# Designing a minibinder for P53 and DNA damage-regulated protein 1

The surface of interest on P53 and DNA damage-regulated protein 1 from Galdieria lies where helices meet a short pair of strands. It mixes aromatic and aliphatic side chains with charged and polar ones.

Target sequence: MPRQWMDRWLSKSIERQKLQETIALDEQHSEILEDRKRWNKRALEALKNNKLSDTWFSLGRESFALLPKEFVQSSLVAEEPELDQQIENIYKYLPEKRKRLELLEEEISRLTEEIVQSLENQK

Starting binder, 92 residues: SEELRREYRELLARFRANPLDAEVAARLMKVIARLLRREFGAERILVVEEDGRSVVLALVGGKNYEREEPAGPDSPARVLLELYQQMARAAQ

Backbone model:
């Protein structure tokens, strides 16, 4: 009987750990996407003020290209709804994951109390 | 990266001595890209002219970095502006 509670406790603890990691990754991912939006906004502002018709923009790992200003502007503008959609998806499901985590932590707490009580009742 | 910085200095000197040498200019651009990516490790780099200054906007590991007017005339971002201006003159 204590072994059955210990097995449940371990299983739930593993599930909690995985859920905590998923939530942390989601939160980190949303921050990265928000930072990318801020970069794009600043870049669009800089391009608006840029007097030259072309700008140096990075391509791939080891090259720059001299690209028309309007092309870079259009590419950054087109990215905004994609970023918004990804951020919205994270925020849509994150409250549900947090609620699952809360319920899981309550269950682990109850199992812990049962195990402790069982050990204290033994002579 | 010491080897890359040495190559940069050599190509920059050659470019400034003969700005019309297209092969040197192309090689210099490639070395600058490698230097900027190694220094920043950036996902994106945009170099623009703003109010007569060269501004580097870099996105690195999800964080934003901005650096106006590079330190010294030999900074890679300032040299990219020189390259652009020379290419614009040559196209006339």
């Amino acid at each position: 009987m204590p072994r059955q509670w210990m097995d449940r406790w371990l299983s739930k603890s593993i599930e909690r750990q995985k859920l905590q990691e998923t939530i942390a990754l989601d939160e980190q991912h949303s921050e990265i996407l928000e930072d990318r939006k801020r970069w794009n906004k600043r870049a669009l502002e800089a391009l608006k003020n840029n007097k030259l018709s072309d700008t140096w923009f990075s391509l791939g790992r080891e090259s720059f290209a001299l690209l028309p200003k309007e092309f870079v502007q259009s590419s950054l503008v087109a990215e905004e709804p994609e970023l918004d959609q990804q951020i919205e998806n994270i925020y849509k499901y994150l409250p549900e994951k947090r609620k699952r985590l809360e319920l899981l932590e309550e269950e682990i707490s109850r199992l812990t109390e049962e195990i402790v009580q069982s050990l204290e009742n033994q002579k | 990266s010491e080897e890359l910085r040495r190559e940069y200095r050599e190509l920059l000197a050659r470019f400034r001595a003969n700005p019309l040498d297209a092969e040197v200019a192309a090689r210099l651009m490639k070395v600058i890209a490698r230097l900027l990516r190694r220094e920043f490790g950036a996902e994106r780099i945009l170099v623009v002219e703003e109010d007569g200054r060269s501004v580097v906007l870099a996105l690195v590991g999800g964080k934003n970095y901005e650096r106006e007017e590079p330190a010294g005339p030999d900074s890679p971002a300032r040299v990219l502006l020189e390259l652009y201006q020379q290419m614009a003159r040559a196209a006339q």

All structures and binding effects described here are computed, and none is measured. Each variant is made from, and compared with, the best design so far, called the template. The first template is the starting binder, which cannot be placed on the target with confidence. Mutated residues always belong to the binder.

1. Arginine goes in place of Glu43 on the binder's first strand, and phenylalanine in place of Glu66 on its third. Neither glutamate has assignable contacts. For this variant, predicted affinity falls relative to the template. Its placement is also uncertain, so contacts cannot explain the loss.

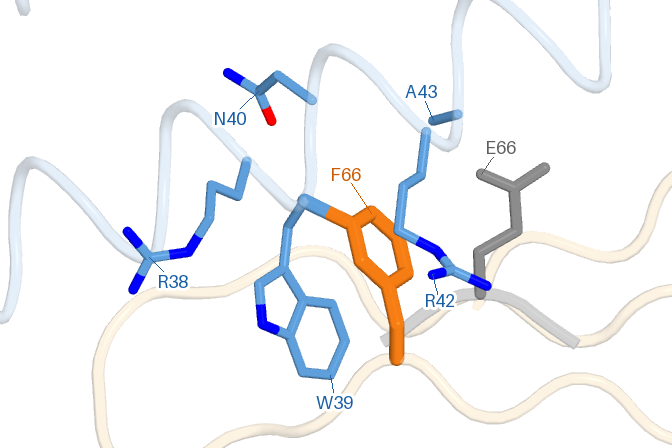
Phenylalanine (orange) in place of Glu66 (gray) near target Trp39, Arg42 and Ala43 (blue), with the old binder laid onto the new pose. Here and below, any dashes link polar atoms that lie close in one sampled model; the text goes by what most predictions agree on, which may be fewer bonds.

2. Histidine goes in place of Lys63, a third-strand residue with no known target partner. The mutation leaves a weaker predicted binder. Histidine is shorter and usually uncharged, but without a reliable pose neither property can be tied to the result.

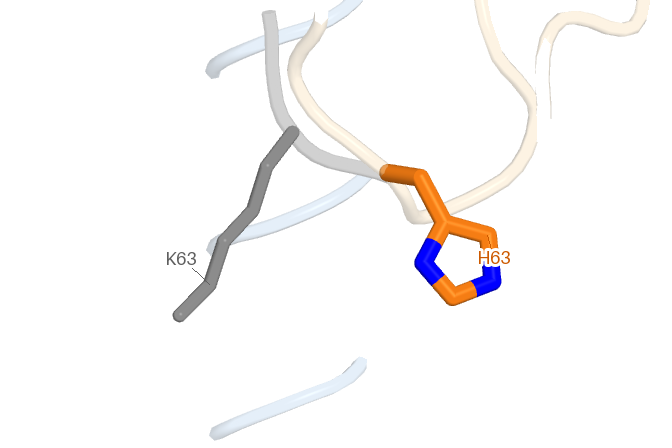
Histidine in place of Lys63, with the old binder laid onto the new pose and no target residue close enough to draw.

3. Glutamine goes in place of Ala25, which lies in the second helix and has no established contacts. Following this mutation, the target is expected to be bound about as well as by the template. The larger, polar side chain leaves the pose unresolved and is not kept.

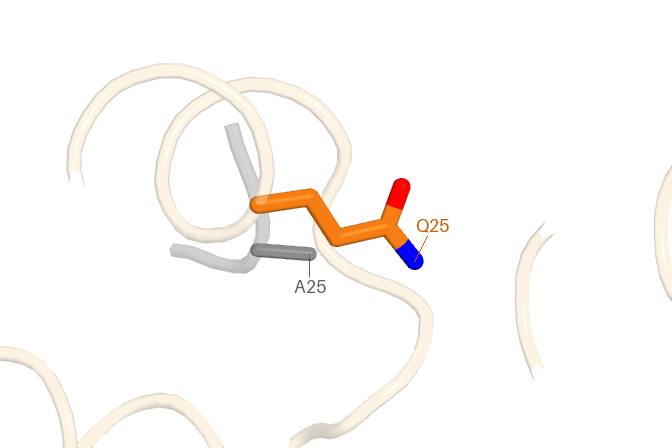
Glutamine in place of Ala25, with no target residue close enough to draw.

4. Methionine goes in place of Arg44, a first-strand residue whose contacts are undefined. The prediction is a regression from the template. Exchanging the charge for a flexible nonpolar chain yields no dependable pose, and the cause remains open.

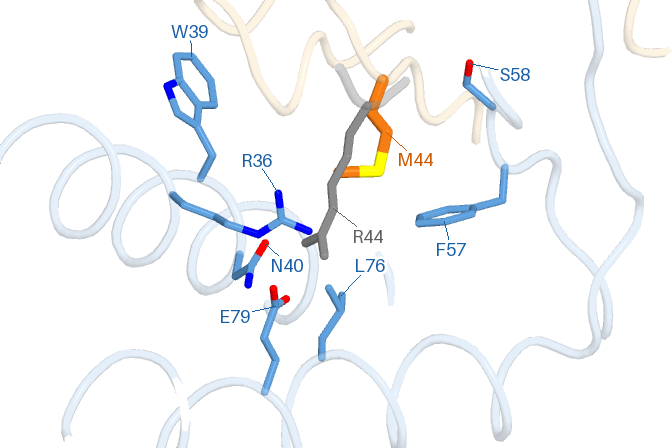
Methionine in place of Arg44, near target Arg36, Trp39, Phe57 and Glu79.

5. Phenylalanine goes in place of the same Arg44. Predicted affinity rises sharply relative to the template. The binder now takes a well-defined pose, with Phe44 against target Arg36, Trp39 and Phe57. A rigid ring probably fits this aromatic patch better than flexible methionine does. This variant becomes the template.

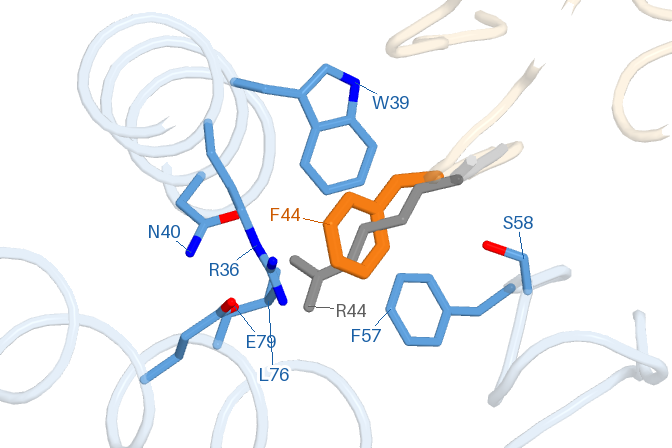
Phenylalanine in place of Arg44, near target Arg36, Trp39, Phe57 and Glu79.

6. Tyrosine goes in place of Leu57, which reaches from the second strand to target Trp39, Arg42 and Ala43. The mutation leaves a much weaker predicted binder. The pose becomes uncertain, perhaps because the space against the target helix cannot take a long ring with a polar tip.

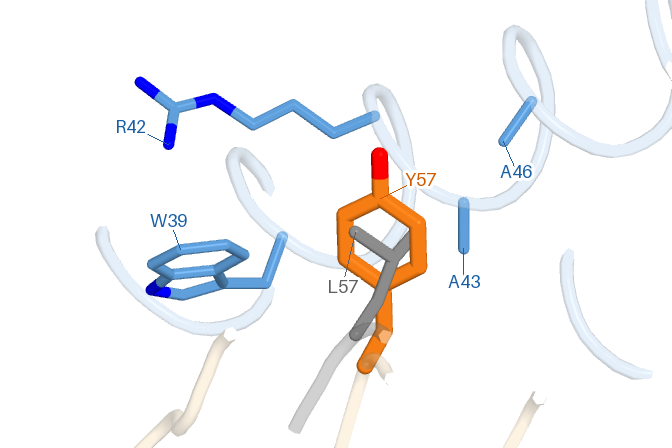
Tyrosine in place of Leu57, near target Trp39, Arg42, Ala43 and Ala46.

7. Methionine goes in place of Ile45, a first-strand residue that hydrogen-bonds through its backbone to target Ser58 and touches target Phe64. Following this change, the target is expected to be bound far worse than by the template. No reliable pose remains. Isoleucine's branched, nonpolar shape may both steady the strand and fit the neighboring ring.

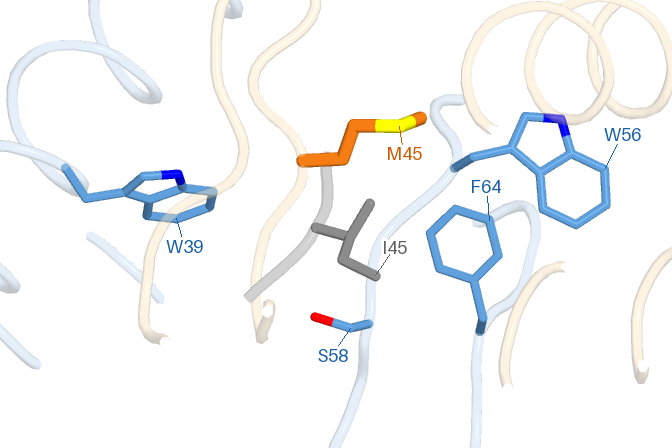
Methionine in place of Ile45, laid onto the earlier pose near target Trp56, Ser58 and Phe64.

8. Methionine goes in place of Lys30 in the second helix, and tyrosine in place of Val47 in the first strand. Both original residues rest on target Trp56, and Val47 also pairs with its backbone. The computed result is a step down from the template. Met30 keeps its contact. Tyr47 keeps the pairing and adds a backbone hydrogen bond to target Thr55, but loses the packing on Trp56. Elsewhere, binder Val48 gains contact with target Ala46, and the backbone of binder Ala58 bonds to target Trp39. The lost packing may outweigh these gains, though neither mutation is tested alone.

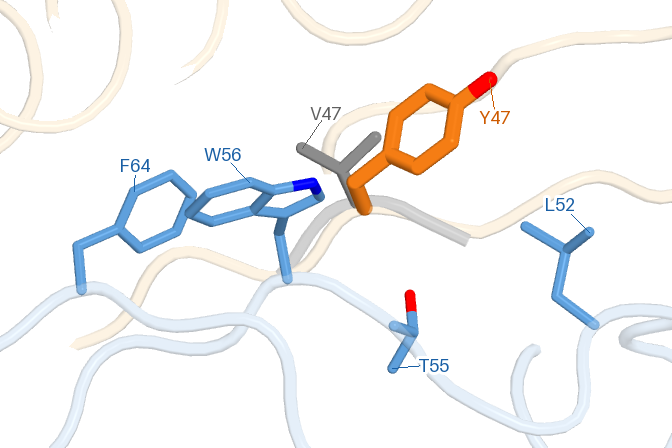
Tyrosine in place of Val47, near target Leu52, Thr55, Trp56 and Phe64.

9. The first strand takes phenylalanine in place of Leu46 and serine in place of Glu50. Leu46 sits among target Trp39, Ala43, Leu47 and Phe57, while Glu50 forms a salt bridge with target Arg42, touches Ala46 and hydrogen-bonds to Asn49. Predicted affinity falls steeply. The binder can no longer be placed reliably, and a crowded pocket, lost polar contacts or both could be responsible.

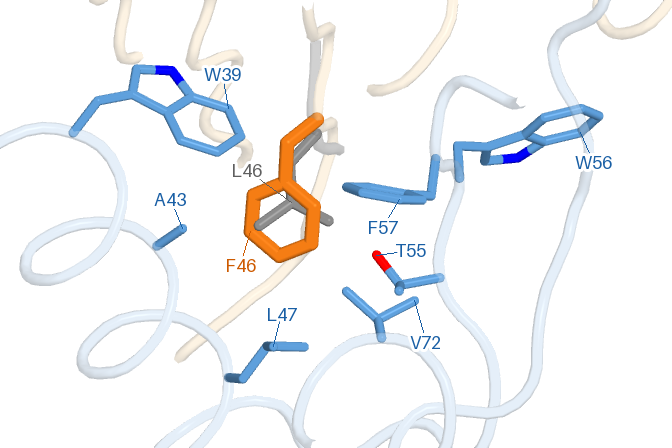
Phenylalanine in place of Leu46, near target Trp39, Ala43, Leu47 and Phe57.

10. Isoleucine goes in place of Leu80, which meets target Phe64 from the third helix. This leaves a far weaker predicted binder. Its pose is unresolved. Because the two residues are isomers, shape is the likely cause: branching nearer the backbone may disturb the helix or its packing.

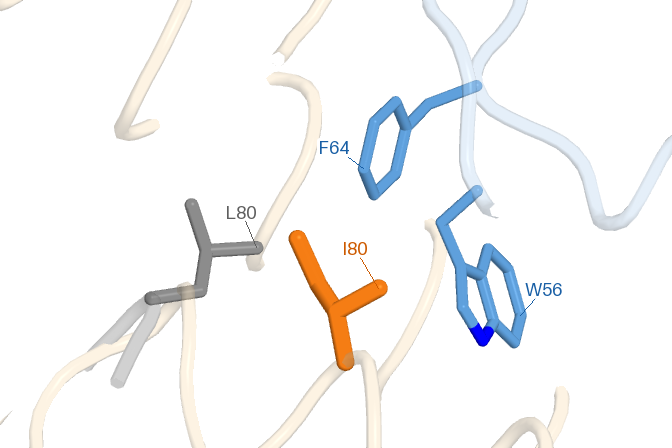
Isoleucine in place of Leu80, laid onto the earlier pose near target Trp56 and Phe64.

11. Leucine goes in place of Met29, and threonine in place of Leu46. Met29, in the second helix, lies against target Trp56 and Phe64, and Leu46 fills the pocket beside target Trp39 and Phe57. With both mutations, the target is expected to be bound much less well. No clear pose emerges. Small, polar threonine may suit that nonpolar pocket poorly, but this variant cannot separate the two effects.

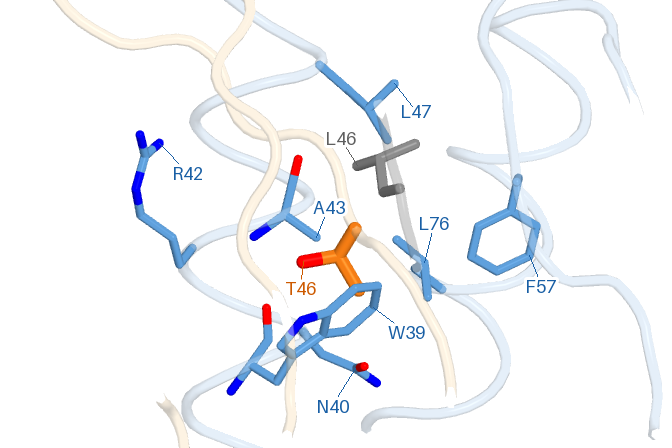
Threonine in place of Leu46, laid onto the earlier pose near target Trp39, Ala43, Leu47 and Phe57.

12. Threonine goes in place of Ile45, and phenylalanine in place of Leu80. Both original side chains contact target Phe64, and Ile45 pairs with target Ser58. The prediction is a large regression from the template. Placement becomes uncertain. Threonine keeps the branching but adds polarity, while phenylalanine adds bulk, so either may spoil the fit around Phe64.

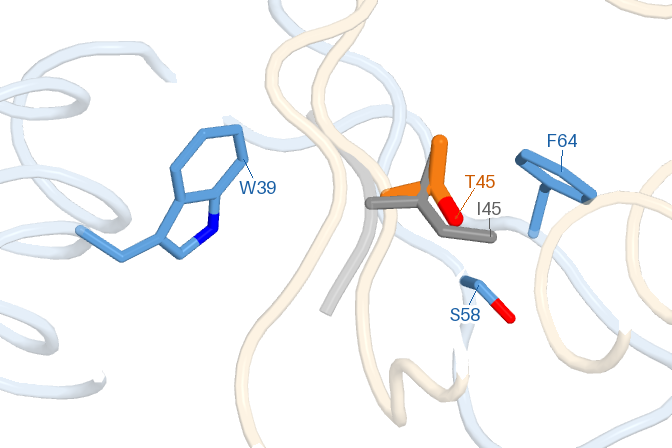
Threonine in place of Ile45, near target Trp39, Ser58 and Phe64.

13. Glutamine goes in place of Glu66, which in this template forms a salt bridge with target Arg42. Modelled affinity drops far below the template's. The defined pose is lost. Glutamine has nearly the same shape without the charge, which suggests that the charge itself matters.

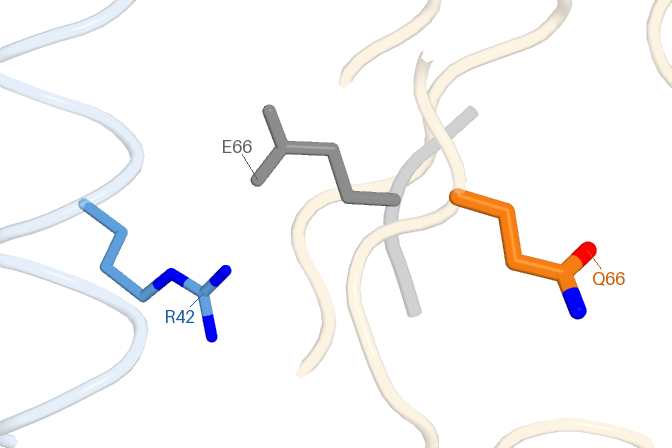
Glutamine in place of Glu66, near target Arg42.

14. Glutamine goes in place of Phe44, the ring lying against target Arg36, Trp39 and Phe57. The mutation leaves a binder predicted to be much weaker. It has no dependable pose, plausibly because a neutral amide is a poor substitute for the ring's broad packing surface.

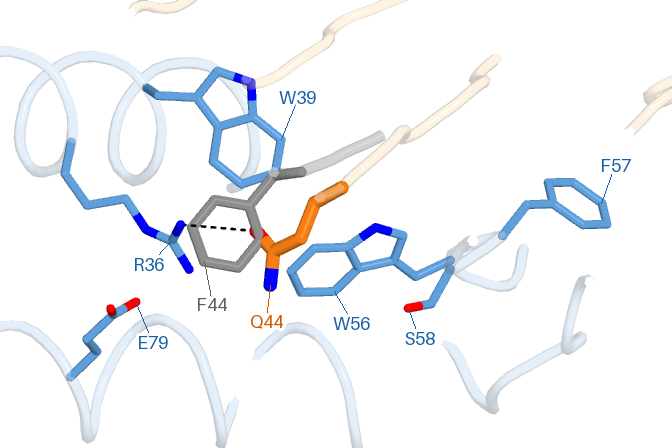
Glutamine in place of Phe44, near target Arg36, Trp39, Phe57 and Glu79.

15. Glycine goes in place of binder Arg38, a second-helix residue that only grazes target Glu62. Following this mutation, the target is expected to be bound far worse. The pose is no longer defined. So marginal a contact hardly explains the loss; glycine may instead loosen the helix, which carries other interface residues.

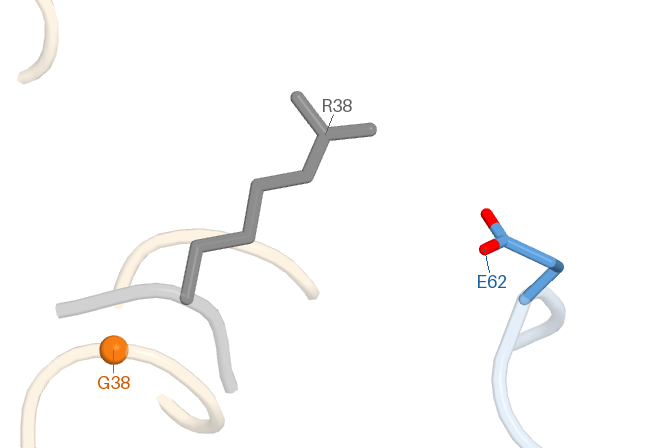
Glycine in place of binder Arg38, laid onto the earlier pose near target Glu62.

16. Phenylalanine goes in place of both Leu57 and Glu66. The leucine touches target Trp39, Arg42 and Ala43, and the glutamate pairs with the charge of Arg42. The computed outcome is a large step back from the template. No reliable placement results. This agrees with the separate losses from a ring at 57 and a neutral residue at 66, though each mutation's share is unknown.

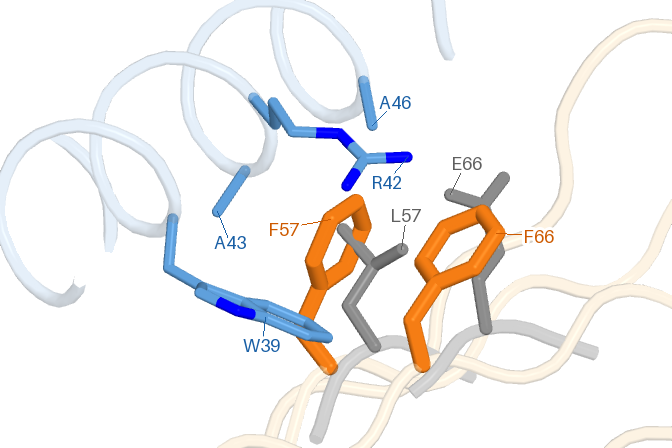
Phenylalanine in place of Leu57 and Glu66, near target Trp39, Arg42, Ala43 and Ala46.

17. Lysine goes in place of Arg37 in the second helix, and tyrosine in place of Glu49 in the first strand. Arg37 lies along target Arg61 and hydrogen-bonds to its backbone. Glu49 touches target Leu52 and bonds through its own backbone to target Asn50. Predicted affinity falls sharply. Lys37 still touches Arg61 but now bonds to target Ser58 and the backbones of Gly60 and Ser63. Tyr49 keeps the old contacts, while binder Glu50 loses its hydrogen bond to target Asn49. These shifts do not readily explain so large a loss.

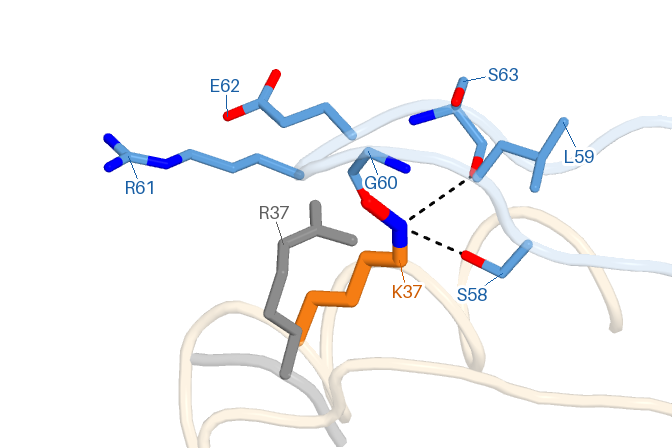
Lysine in place of Arg37, near target Ser58, Gly60, Arg61 and Ser63.

18. Arginine goes in place of Phe44, and valine in place of Glu69. Phe44 rests on target Arg36, Trp39 and Phe57, whereas Glu69, on the third strand, makes no lasting target contact. The pair leaves a stronger predicted binder. Arg44 retains the packing on Trp39 and Phe57, hydrogen-bonds to target Asn40 and forms a salt bridge with target Glu79, despite the like charge of Arg36 nearby. Val69 makes no lasting contact either. Yet the starting binder also has Arg44 and lacks a clear pose, so valine probably helps indirectly, perhaps by stabilizing its strand. Both mutations enter the template.

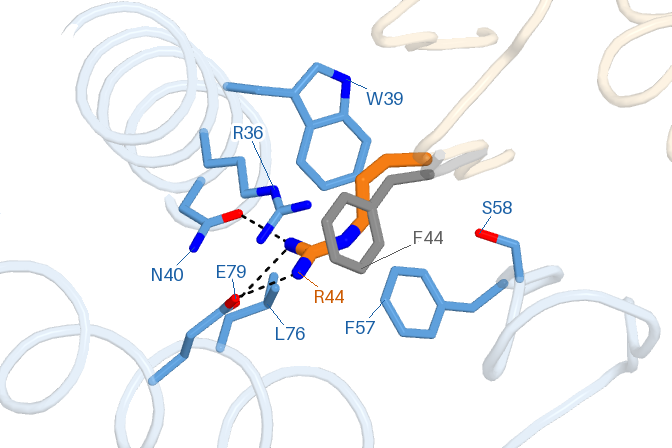
Arginine in place of Phe44, near target Arg36, Trp39, Asn40, Phe57 and Glu79.

19. Leucine goes in place of Met29, which touches target Trp56 and Phe64, and valine in place of Glu50, which engages target Arg42, Ala46 and Asn49. Following these mutations, the target is expected to be bound about as well as by the template. Leu29 keeps both aromatic contacts, while Val50 only touches Asn49. Binder Glu49 gains a backbone hydrogen bond with target Lys51, and binder Val48 loses contact with target Thr55. The Glu50 salt bridge appears dispensable here, and the tolerance of Leu29 points tentatively to Thr46 as the problem in variant 11. The template stays unchanged.

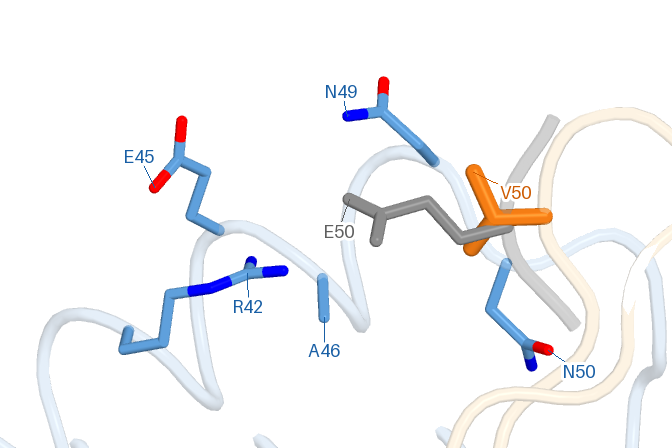
Valine in place of Glu50, near target Arg42, Ala46 and Asn49.

The best design overall is variant 18: SEELRREYRELLARFRANPLDAEVAARLMKVIARLLRREFGAERILVVEEDGRSVVLALVGGKNYEREVPAGPDSPARVLLELYQQMARAAQ

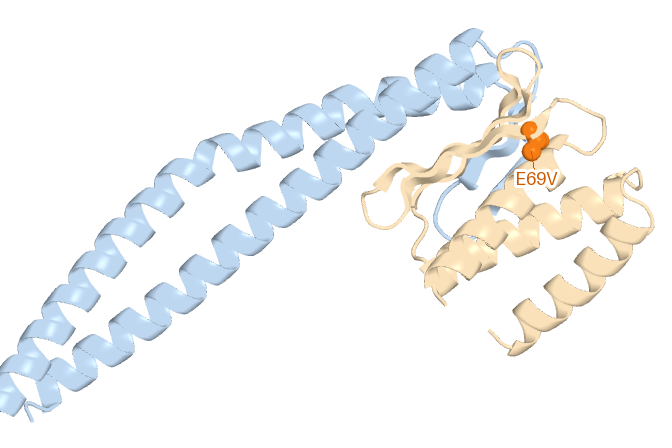
The final complex, with the target pale blue, the binder pale orange and the side chain that differs from the start shown as orange spheres.

This design has a confidently modelled interface and is predicted to bind far better than the start. Since position 44 returns to arginine, the only net mutation is valine in place of Glu69. That comparison isolates its benefit, which no direct contact explains.

The predictions favor a binder whose first strand pairs, through the backbones of Ile45 and Val47, with target Ser58 and Trp56. Around that pairing they favor medium-sized nonpolar side chains: binder Leu46 in the pocket beside target Trp39 and Phe57, Leu57 against the target helix, and Ile45, Leu80 and methionine or perhaps leucine at 29 around target Phe64. Position 44 does best covering target Trp39 and Phe57, either with phenylalanine or, alongside Val69, with an arginine that also reaches target Glu79. A negative charge at 66 is favored opposite target Arg42, while the one at 50 seems optional.

The predictions argue against methionine or glutamine at 44, glycine at 38, a ring at 57, and even conservative replacements at 45 and 80. Rings at 46 and 47, threonine at 46, and lysine at 37 with tyrosine at 49 also look unfavorable, although that evidence comes only from paired mutations.